User: The target is UPF0225 protein YchJ: MSQPCPCGSADEYSLCCGRIVSGERVAPDPSHLMRSRYCAFVMKDADYLIKSWHPTCNAAAFRDDIIAGFANTRWLGLTIFEHTWSEAENTGYVSFIARFSEQGKNGAIIERSRFIKENGQWYYIDGTRPQLGRNDPCPCGSGKKFKKCCGQ

The starting minibinder is: QDEAELFSFAILLIFAMPATEEDFLEYLDENYGNKLTSKKAKKKFKKKKKKYLKEYRRIKKKQQ

This is the structural model for those sequences.
């Protein structure tokens, strides 16, 4: 049984983010880590979300909060619109829109996420609001202004 | 406008872990609170915002 990777690539999940989530492949950059984490939320894999968070964030302590987020949520797509990173500094940033529906209401997570690389692995740390103007074209590709699309 | 309810804290958690309490409150206002126009929606948002702030503080304390 095969399925398209939820991250939005043209590849099968098992050949794309599935290899990263299973540990067969190490995410080569923050963008791949972010895509794998999105897939883990789609697939309800709390253990992967915890281990891909930097250990200092103590994600294991709020495992139940993470699992609670799986209920009643349908993910509608992921768009990455900024990816900057430096191997020399072991740091990177990904700005994204993750669209979802919760109890029949559409929403979006919009964040500029910070990543660090330690011991050959990228980890998620935290995030801030990306700089995105209300009248800018929406990064999701709809053709609408942000304020009338994902920024509603 | 009455549909500007906060989504569950757990959904916000996976991709939106602001570094500071101030950034977290600003995130909530920018994504939800500032779009509200009715008194009913604003009152509901203020109550949920207080609840989510307590949850944010609990998580950040455990991260120390």
């Amino acid at each position: 049984m095969s399925q398209p990777c939820p991250c939005g690539s043209a590849d099968e999940y098992s050949l794309c983010c599935g290899r990263i989530v299973s540990g067969e492949r190490v995410a080569p950059d923050p963008s791949h880590l972010m895509r794998s984490r999105y897939c883990a939320f789609v697939m309800k894999d709390a253990d992967y979300l915890i281990k891909s968070w930097h250990p200092t964030c103590n994600a294991a302590a709020f495992r139940d909060d993470i699992i609670a987020g799986f209920a009643n949520t349908r993910w509608l797509g992921l768009t990455i619109f900024e990816h900057t990173w430096s191997e020399a500094e072991n740091t990177g940033y990904v700005s994204f829109i993750a669209r979802f529906s919760e109890q029949g209401k559409n929403g979006a997570i919009i964040e500029r996420s910070r990543f660090i690389k330690e011991n050959g692995q990228w980890y998620y740390i935290d995030g801030t609001r990306p700089q995105l103007g209300r009248n800018d074209p929406c990064p999701c590709g709809s053709g609408k202004k942000f304020k009338k699309c994902c920024g509603q | 406008q009455d549909e500007a309810e906060l989504f569950s804290f757990a959904i916000l958690l996976i991709f939106a872990m602001p570094a500071t309490e101030e950034d977290f409150l600003e995130y909530l206002d920018e994504n939800y609170g500032n779009k509200l126009t009715s008194k009913k929606a604003k009152k509901k948002f203020k109550k949920k915002k207080k609840k989510y702030l307590k949850e944010y503080r609990r998580i950040k304390k455990k991260q120390q």

Reply: All structures and binding outcomes here are predicted by computation, not measured.

User: The first candidate puts leucine in place of both Asn31 and Gln63. Asn31 hydrogen-bonds to target Arg129, and Gln63 to the backbone of target Cys57. What happens to binding?

Reply: Predicted binding decreases, so the starting design remains the incumbent. No reliable placement emerges, but leucine's side chain cannot make either hydrogen bond, which may explain the loss.

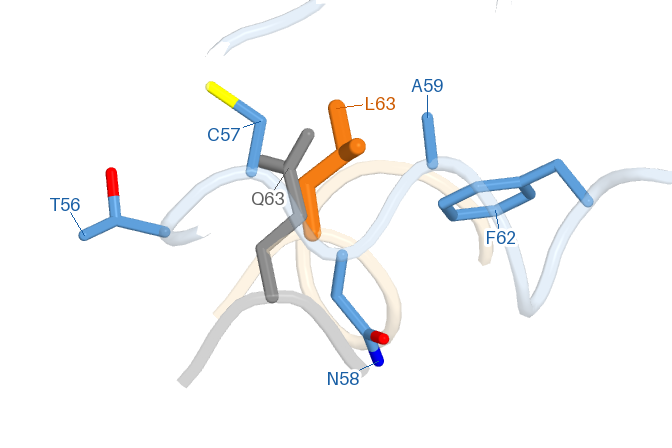
Leucine (orange) in place of Gln63 (gray), with target Cys57, Asn58 and Phe62 in blue. These views use one predicted model apiece and draw its polar contacts as dashes; only those that persist from model to model count as bonds in the text.

User: Do valine in place of Phe7, glycine in place of Ala10 and asparagine in place of Gln63 weaken or strengthen binding? Phe7 lies against target Phe100, Glu102 and Lys105 through Gly107, Ala10 grazes target Ala68, and Gln63 meets target Cys57.

Reply: They weaken predicted binding, leaving the pose uncertain. All three residues shrink, perhaps losing reach, and glycine may destabilize the binder's first helix.

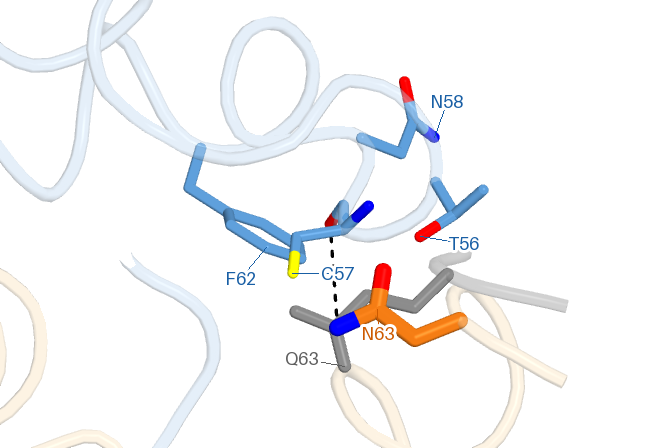
Asparagine in place of Gln63, near target Cys57 and Phe62.

User: Would leucine in place of Phe7, tyrosine in place of Ile14 and asparagine in place of Gln63 tighten or loosen the grip? Ile14 rests on target Phe41; the others sit as before.

Reply: Loosen it, the prediction says, without settling on a pose. Tyrosine may crowd a site suited to aliphatic chains, though any of the mutations could be responsible.

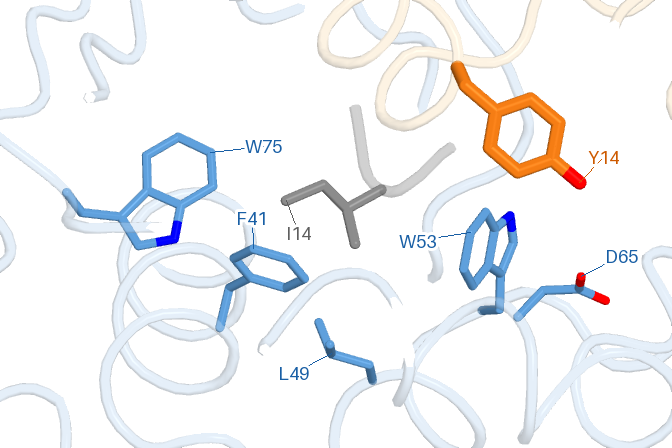
Tyrosine in place of Ile14, overlaid on the earlier pose near target Phe41 and Trp53.

User: Take leucine in place of Ile11 and aspartate in place of Phe15, both in the first helix. Ile11 touches target Thr73 and Ile109; Phe15 nestles among target Met34, Tyr38, Trp75, Phe96, Ala98 and Ile109. What happens?

Reply: Computed binding decreases, with no dependable structure. Burying a charge in that hydrophobic pocket is probably costly.

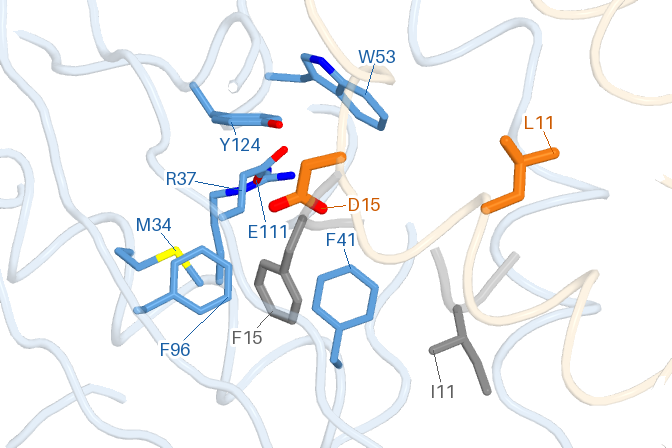
Aspartate in place of Phe15 and leucine in place of Ile11, with target Met34, Phe41 and Phe96.

User: At those same sites, try valine in place of Ile11 and histidine in place of Phe15, plus proline in place of Ile59, which contacts target Phe62 and Asp65. Weaker or stronger?

Reply: Weaker, as modelled, and the contacts are unresolved. Histidine may be too polar for the pocket, and proline could disrupt the binder's third helix.

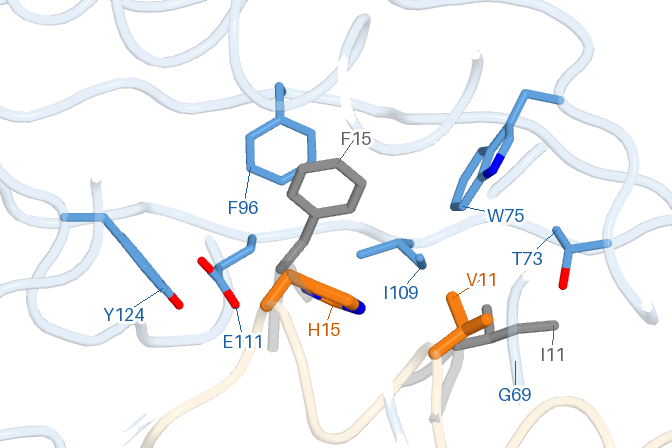
Histidine in place of Phe15 and valine in place of Ile11, with target Trp75, Phe96 and Ile109.

User: Would phenylalanine in place of Leu13 and arginine in place of Lys35 tighten or loosen the grip? Leu13 brushes target Trp53; Lys35 hydrogen-bonds to the backbone of target Gly151 and Gln152.

Reply: It is expected to loosen. Both replacements are bulkier, but without a trustworthy pose the cause is unclear.

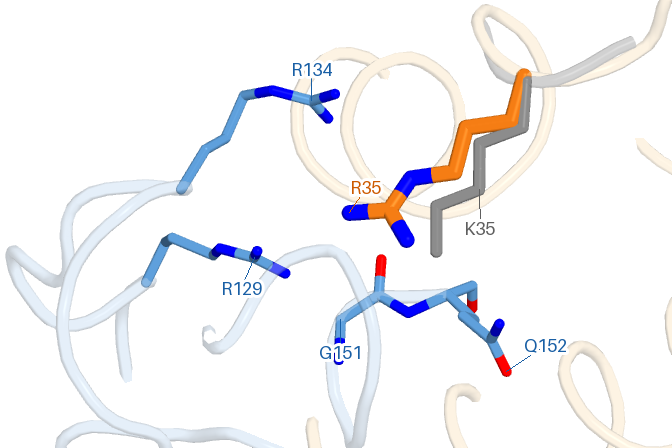
Arginine in place of Lys35, overlaid on the earlier pose near target Gly151 and Gln152.

User: Suppose phenylalanine goes in place of both Leu13 and Ile59, and valine in place of Gln63. The originals adjoin target Trp53, Phe62 and Cys57, respectively. What happens?

Reply: Predicted binding falls, so the start is still the incumbent. Placement is uncertain; the rings may be too large, and valine lacks glutamine's hydrogen-bonding amide.

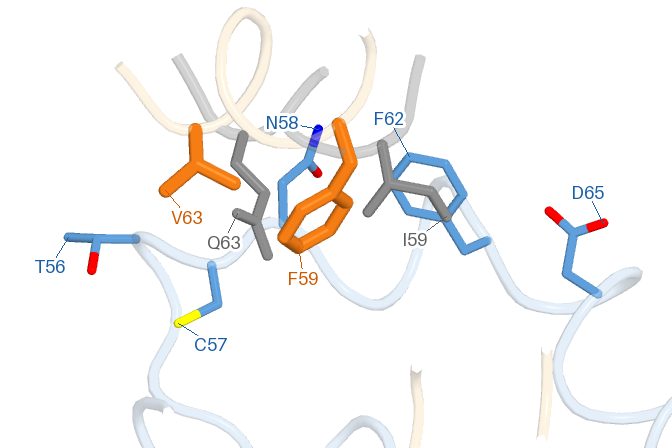
Valine in place of Gln63 and phenylalanine in place of Ile59, with target Cys57, Phe62 and Asp65.

User: Do histidine in place of Glu5, methionine in place of Asn31 and leucine in place of Ile59 weaken or strengthen binding? Glu5 forms a salt bridge with target Lys105, Asn31 bonds to target Arg129, and Ile59 touches target Phe62 and Asp65.

Reply: They greatly strengthen predicted binding, making this the incumbent. His5 lies against target Lys105, Met31 reaches target Ile110, and Leu59 keeps isoleucine's partners. Binder Asp23 also gains contact with target Thr128. Added nonpolar packing may help, though no single mutation can take the credit.

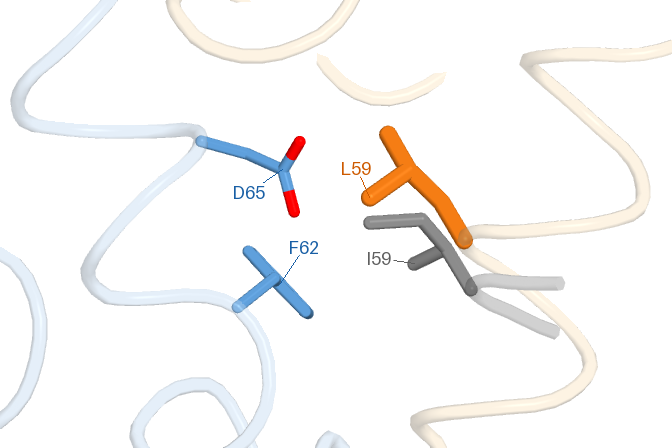
Leucine in place of Ile59, beside target Phe62 and Asp65.

User: Would methionine in place of Ile14 and glutamate in place of Lys51 tighten or loosen the grip? Ile14 now touches target Phe41, Phe62, Asp65 and Ile66; Lys51 has no lasting partner on the target.

Reply: Tighten it, by prediction, and both mutations carry forward. Met14 retains target Phe62, Asp65 and Ile66, while Glu51 stays off the interface. Flexible methionine may fit better, but the contacts don't clearly explain the gain.

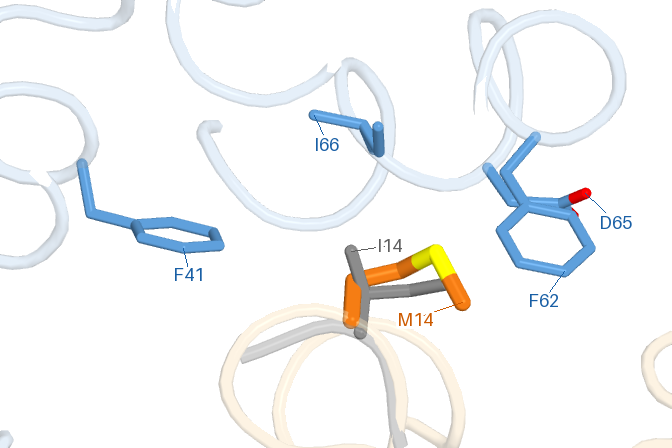
Methionine in place of Ile14, with target Phe41, Phe62, Asp65 and Ile66.

User: Consider asparagine in place of Phe7, threonine in place of Ser8 and valine in place of Ala16. These loop residues respectively cover the target strands around Phe100, hydrogen-bond to target Glu102 and touch target Glu111. What happens?

Reply: Modelled binding drops sharply. Asn7 bonds to target Glu102 but loses the ring's other contacts, Thr8 disengages, and binder His5 loses its hold. That probably outweighs Val16's added contact with target Ile109.

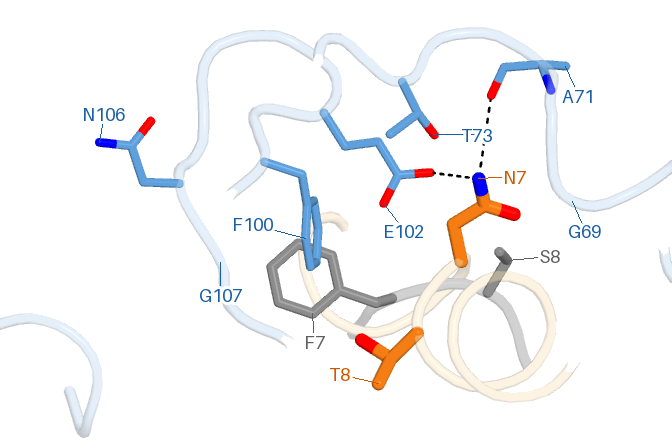
Asparagine in place of Phe7 and threonine in place of Ser8, with target Phe100 and Glu102.

User: Do alanine in place of Phe15, methionine in place of Ala19 and glutamate in place of Asp23 weaken or strengthen binding? Phe15 fills the pocket, Ala19 pairs backbones with target Gly127, and Asp23 touches target Thr128.

Reply: They weaken it greatly in the prediction. Ala15 only skims target Phe62, the other two lose their contacts, and the binder shifts, bringing its Phe9 onto target Phe41. Removing the pocket's ring is a likely contributor.

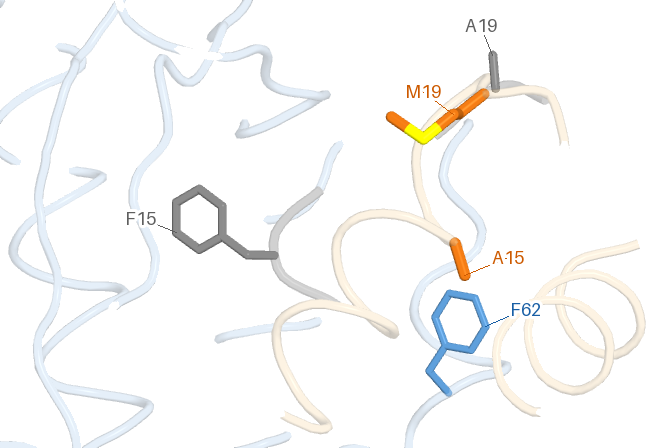
Alanine in place of Phe15 and methionine in place of Ala19, with target Phe62 and the old binder overlaid on the new pose.

User: Would alanine in place of Leu6 and aspartate in place of Glu30 tighten or loosen the grip? Leu6 grazes target Glu102; Glu30, in the second helix, forms a salt bridge with target Arg129.

Reply: The computed grip loosens considerably. Both contacts survive, though binder His5 loses its hydrogen bond to target Glu102. That hardly explains so large a drop.

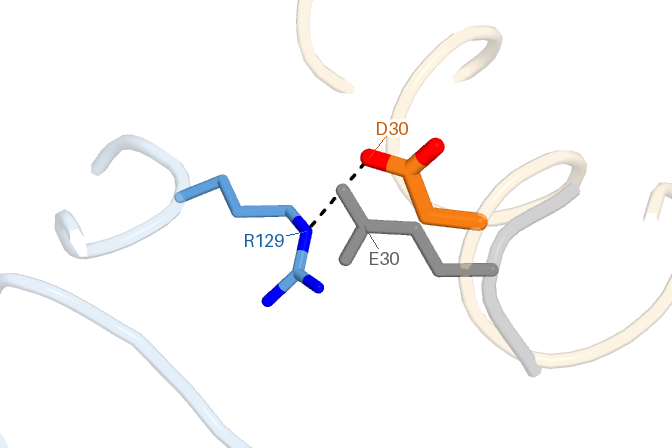
Aspartate in place of Glu30, beside target Arg129.

User: What if aspartate in place of Glu30 comes instead with alanine in place of Met14, which rests on target Phe62, Asp65 and Ile66?

Reply: Predicted binding decreases. Asp30 keeps the salt bridge, while Ala14 touches target Phe41 and Ile66 but misses Phe62 and Asp65. Binder residues 15 through 17 also shed contacts, suggesting that methionine's bulk helps seat this stretch.

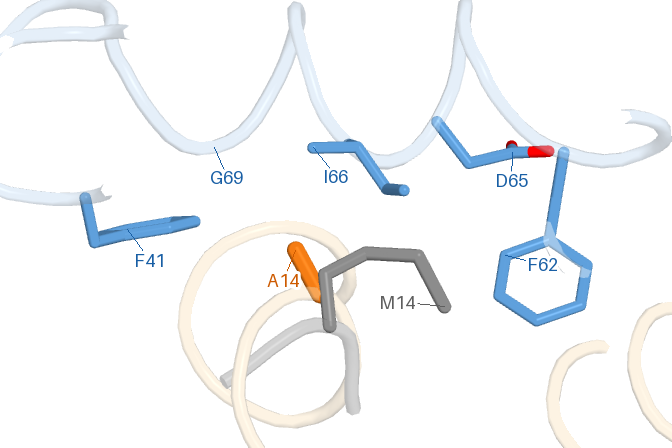
Alanine in place of Met14, with target Phe41, Phe62 and Ile66.

User: Does methionine in place of Ile11, again with alanine in place of Met14, weaken or strengthen binding? Ile11 currently touches target Thr73, Trp75 and Phe100.

Reply: Modelled binding is much weaker. Met11 meets target Gly69, and Ala14 only brushes target Trp53 and Phe62. The first helix probably loses support, though the two effects cannot be separated.

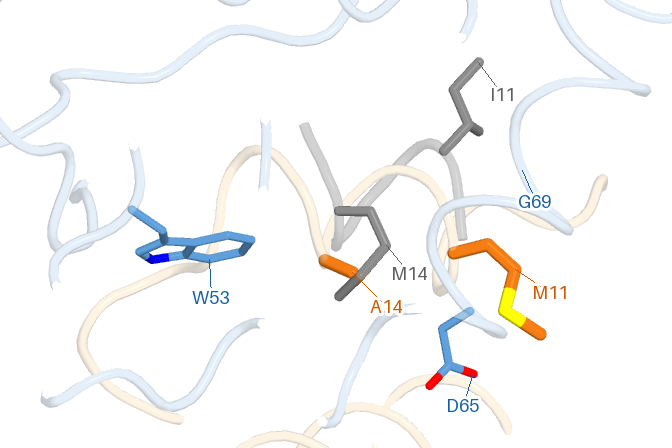
Methionine in place of Ile11 and alanine in place of Met14, with target Trp53 and Gly69 and the old binder overlaid on the new pose.

User: Would tyrosine in place of Phe7 and valine in place of both Ser8 and Ala10 tighten or loosen the grip? Their target partners include Phe100, Glu102 and Ala68, respectively.

Reply: Loosen it severely, according to the prediction, which offers no convincing pose. Tyrosine's hydroxyl may fit poorly, or the branched valines may distort the turn into the helix.

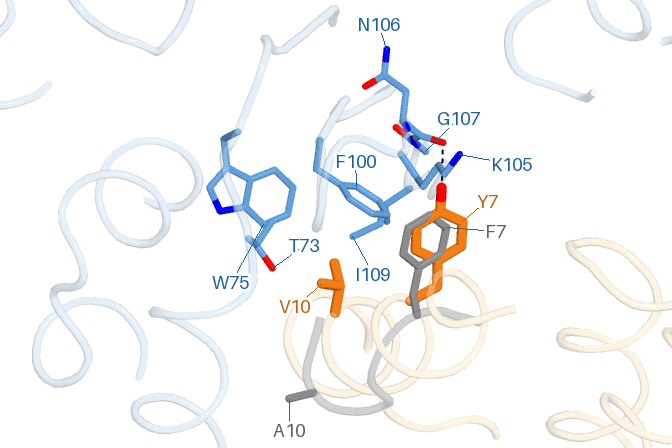
Tyrosine in place of Phe7 and valine in place of Ala10, with target Trp75, Phe100 and Lys105.

User: Take tryptophan in place of Phe9, methionine in place of Arg58 and tyrosine in place of Leu59. Phe9 skims target Asp65, Arg58 forms a salt bridge with it, and Leu59 touches both it and target Phe62. What happens?

Reply: Expected binding falls steeply. Trp9 remains marginal, Met58 disengages, and Tyr59 keeps only target Phe62. Losing the charge pair plausibly contributes.

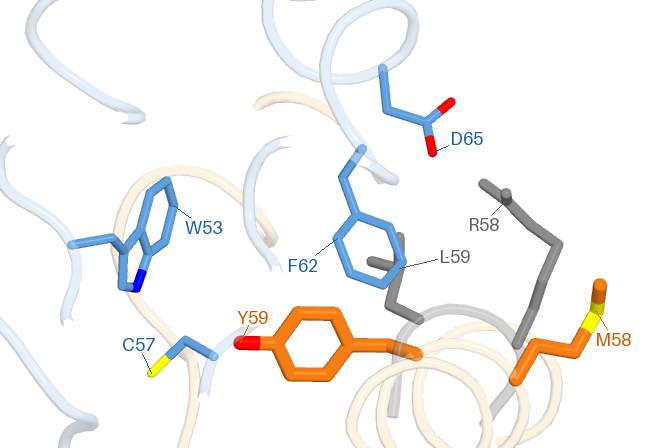
Tyrosine in place of Leu59 and methionine in place of Arg58, with target Phe62 and Asp65.

User: Do threonine in place of Ala10 and methionine in place of both Ile11 and Tyr27 weaken or strengthen binding? Ala10 touches target Ala68, and Ile11 target Thr73, Trp75 and Phe100. Tyr27 bonds to target Ala108's backbone and contacts target Ile109 and Arg129.

Reply: They strengthen predicted binding, giving a new incumbent. Thr10 spans target Asp65, Ala68 and Gly69; Met11 reaches target Gly69, Trp75 and Phe100; Met27 keeps target Arg129. Binder Leu12 gains target Phe100 and Ile109, so broader packing may outweigh the lost hydrogen bonds. Met11 also appears in a losing candidate with Ala14, so its value may depend on its neighbours.

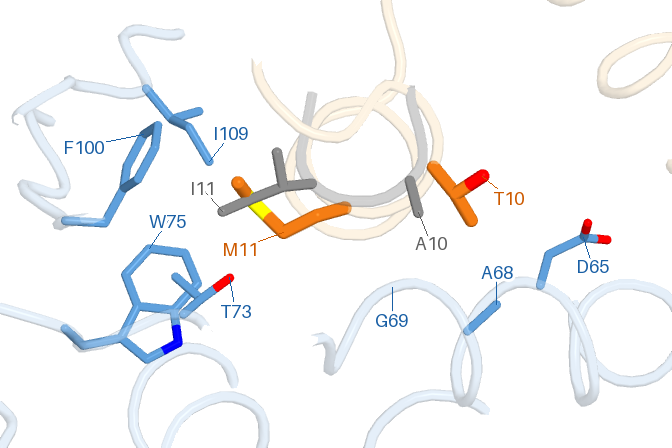
Methionine in place of Ile11 and threonine in place of Ala10, with target Ala68, Gly69, Trp75 and Phe100.

User: Which design is best overall?

Reply: This incumbent, predicted to bind far better than the start, carries His5, Thr10, Met11, Met14, Met27, Met31, Glu51 and Leu59: QDEAHLFSFTMLLMFAMPATEEDFLEMLDEMYGNKLTSKKAKKKFKKKKKEYLKEYRRLKKKQQ

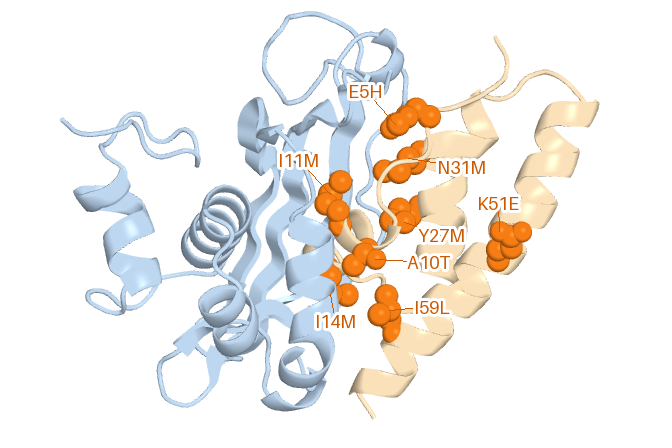
The final complex, with the target pale blue, the binder pale orange and the mutated side chains as orange spheres.

User: What does this target want from a binder?

Reply: The predictions favor a hydrophobic first helix, with Phe15 in the pocket, flexible methionines at 11 and 14, and Thr10 and Leu12 alongside. In the binder's loops, they favor Phe7 against the target's strands, Ser8 by target Glu102, and backbone pairing of Met17 and Ala19 with target Gly127. At the edges, they favor acidic Glu30 opposite target Arg129, basic Arg58 opposite target Asp65, aliphatic Leu59 on target Phe62, and Gln63's amide at target Cys57.

Because the mutations come in groups, individual preferences are inferences. Still, the predictions argue against small or polar residues at binder position 15, alanine or tyrosine at 14, aspartate at 30, proline or aromatics at 59, and replacing Phe7 or Gln63.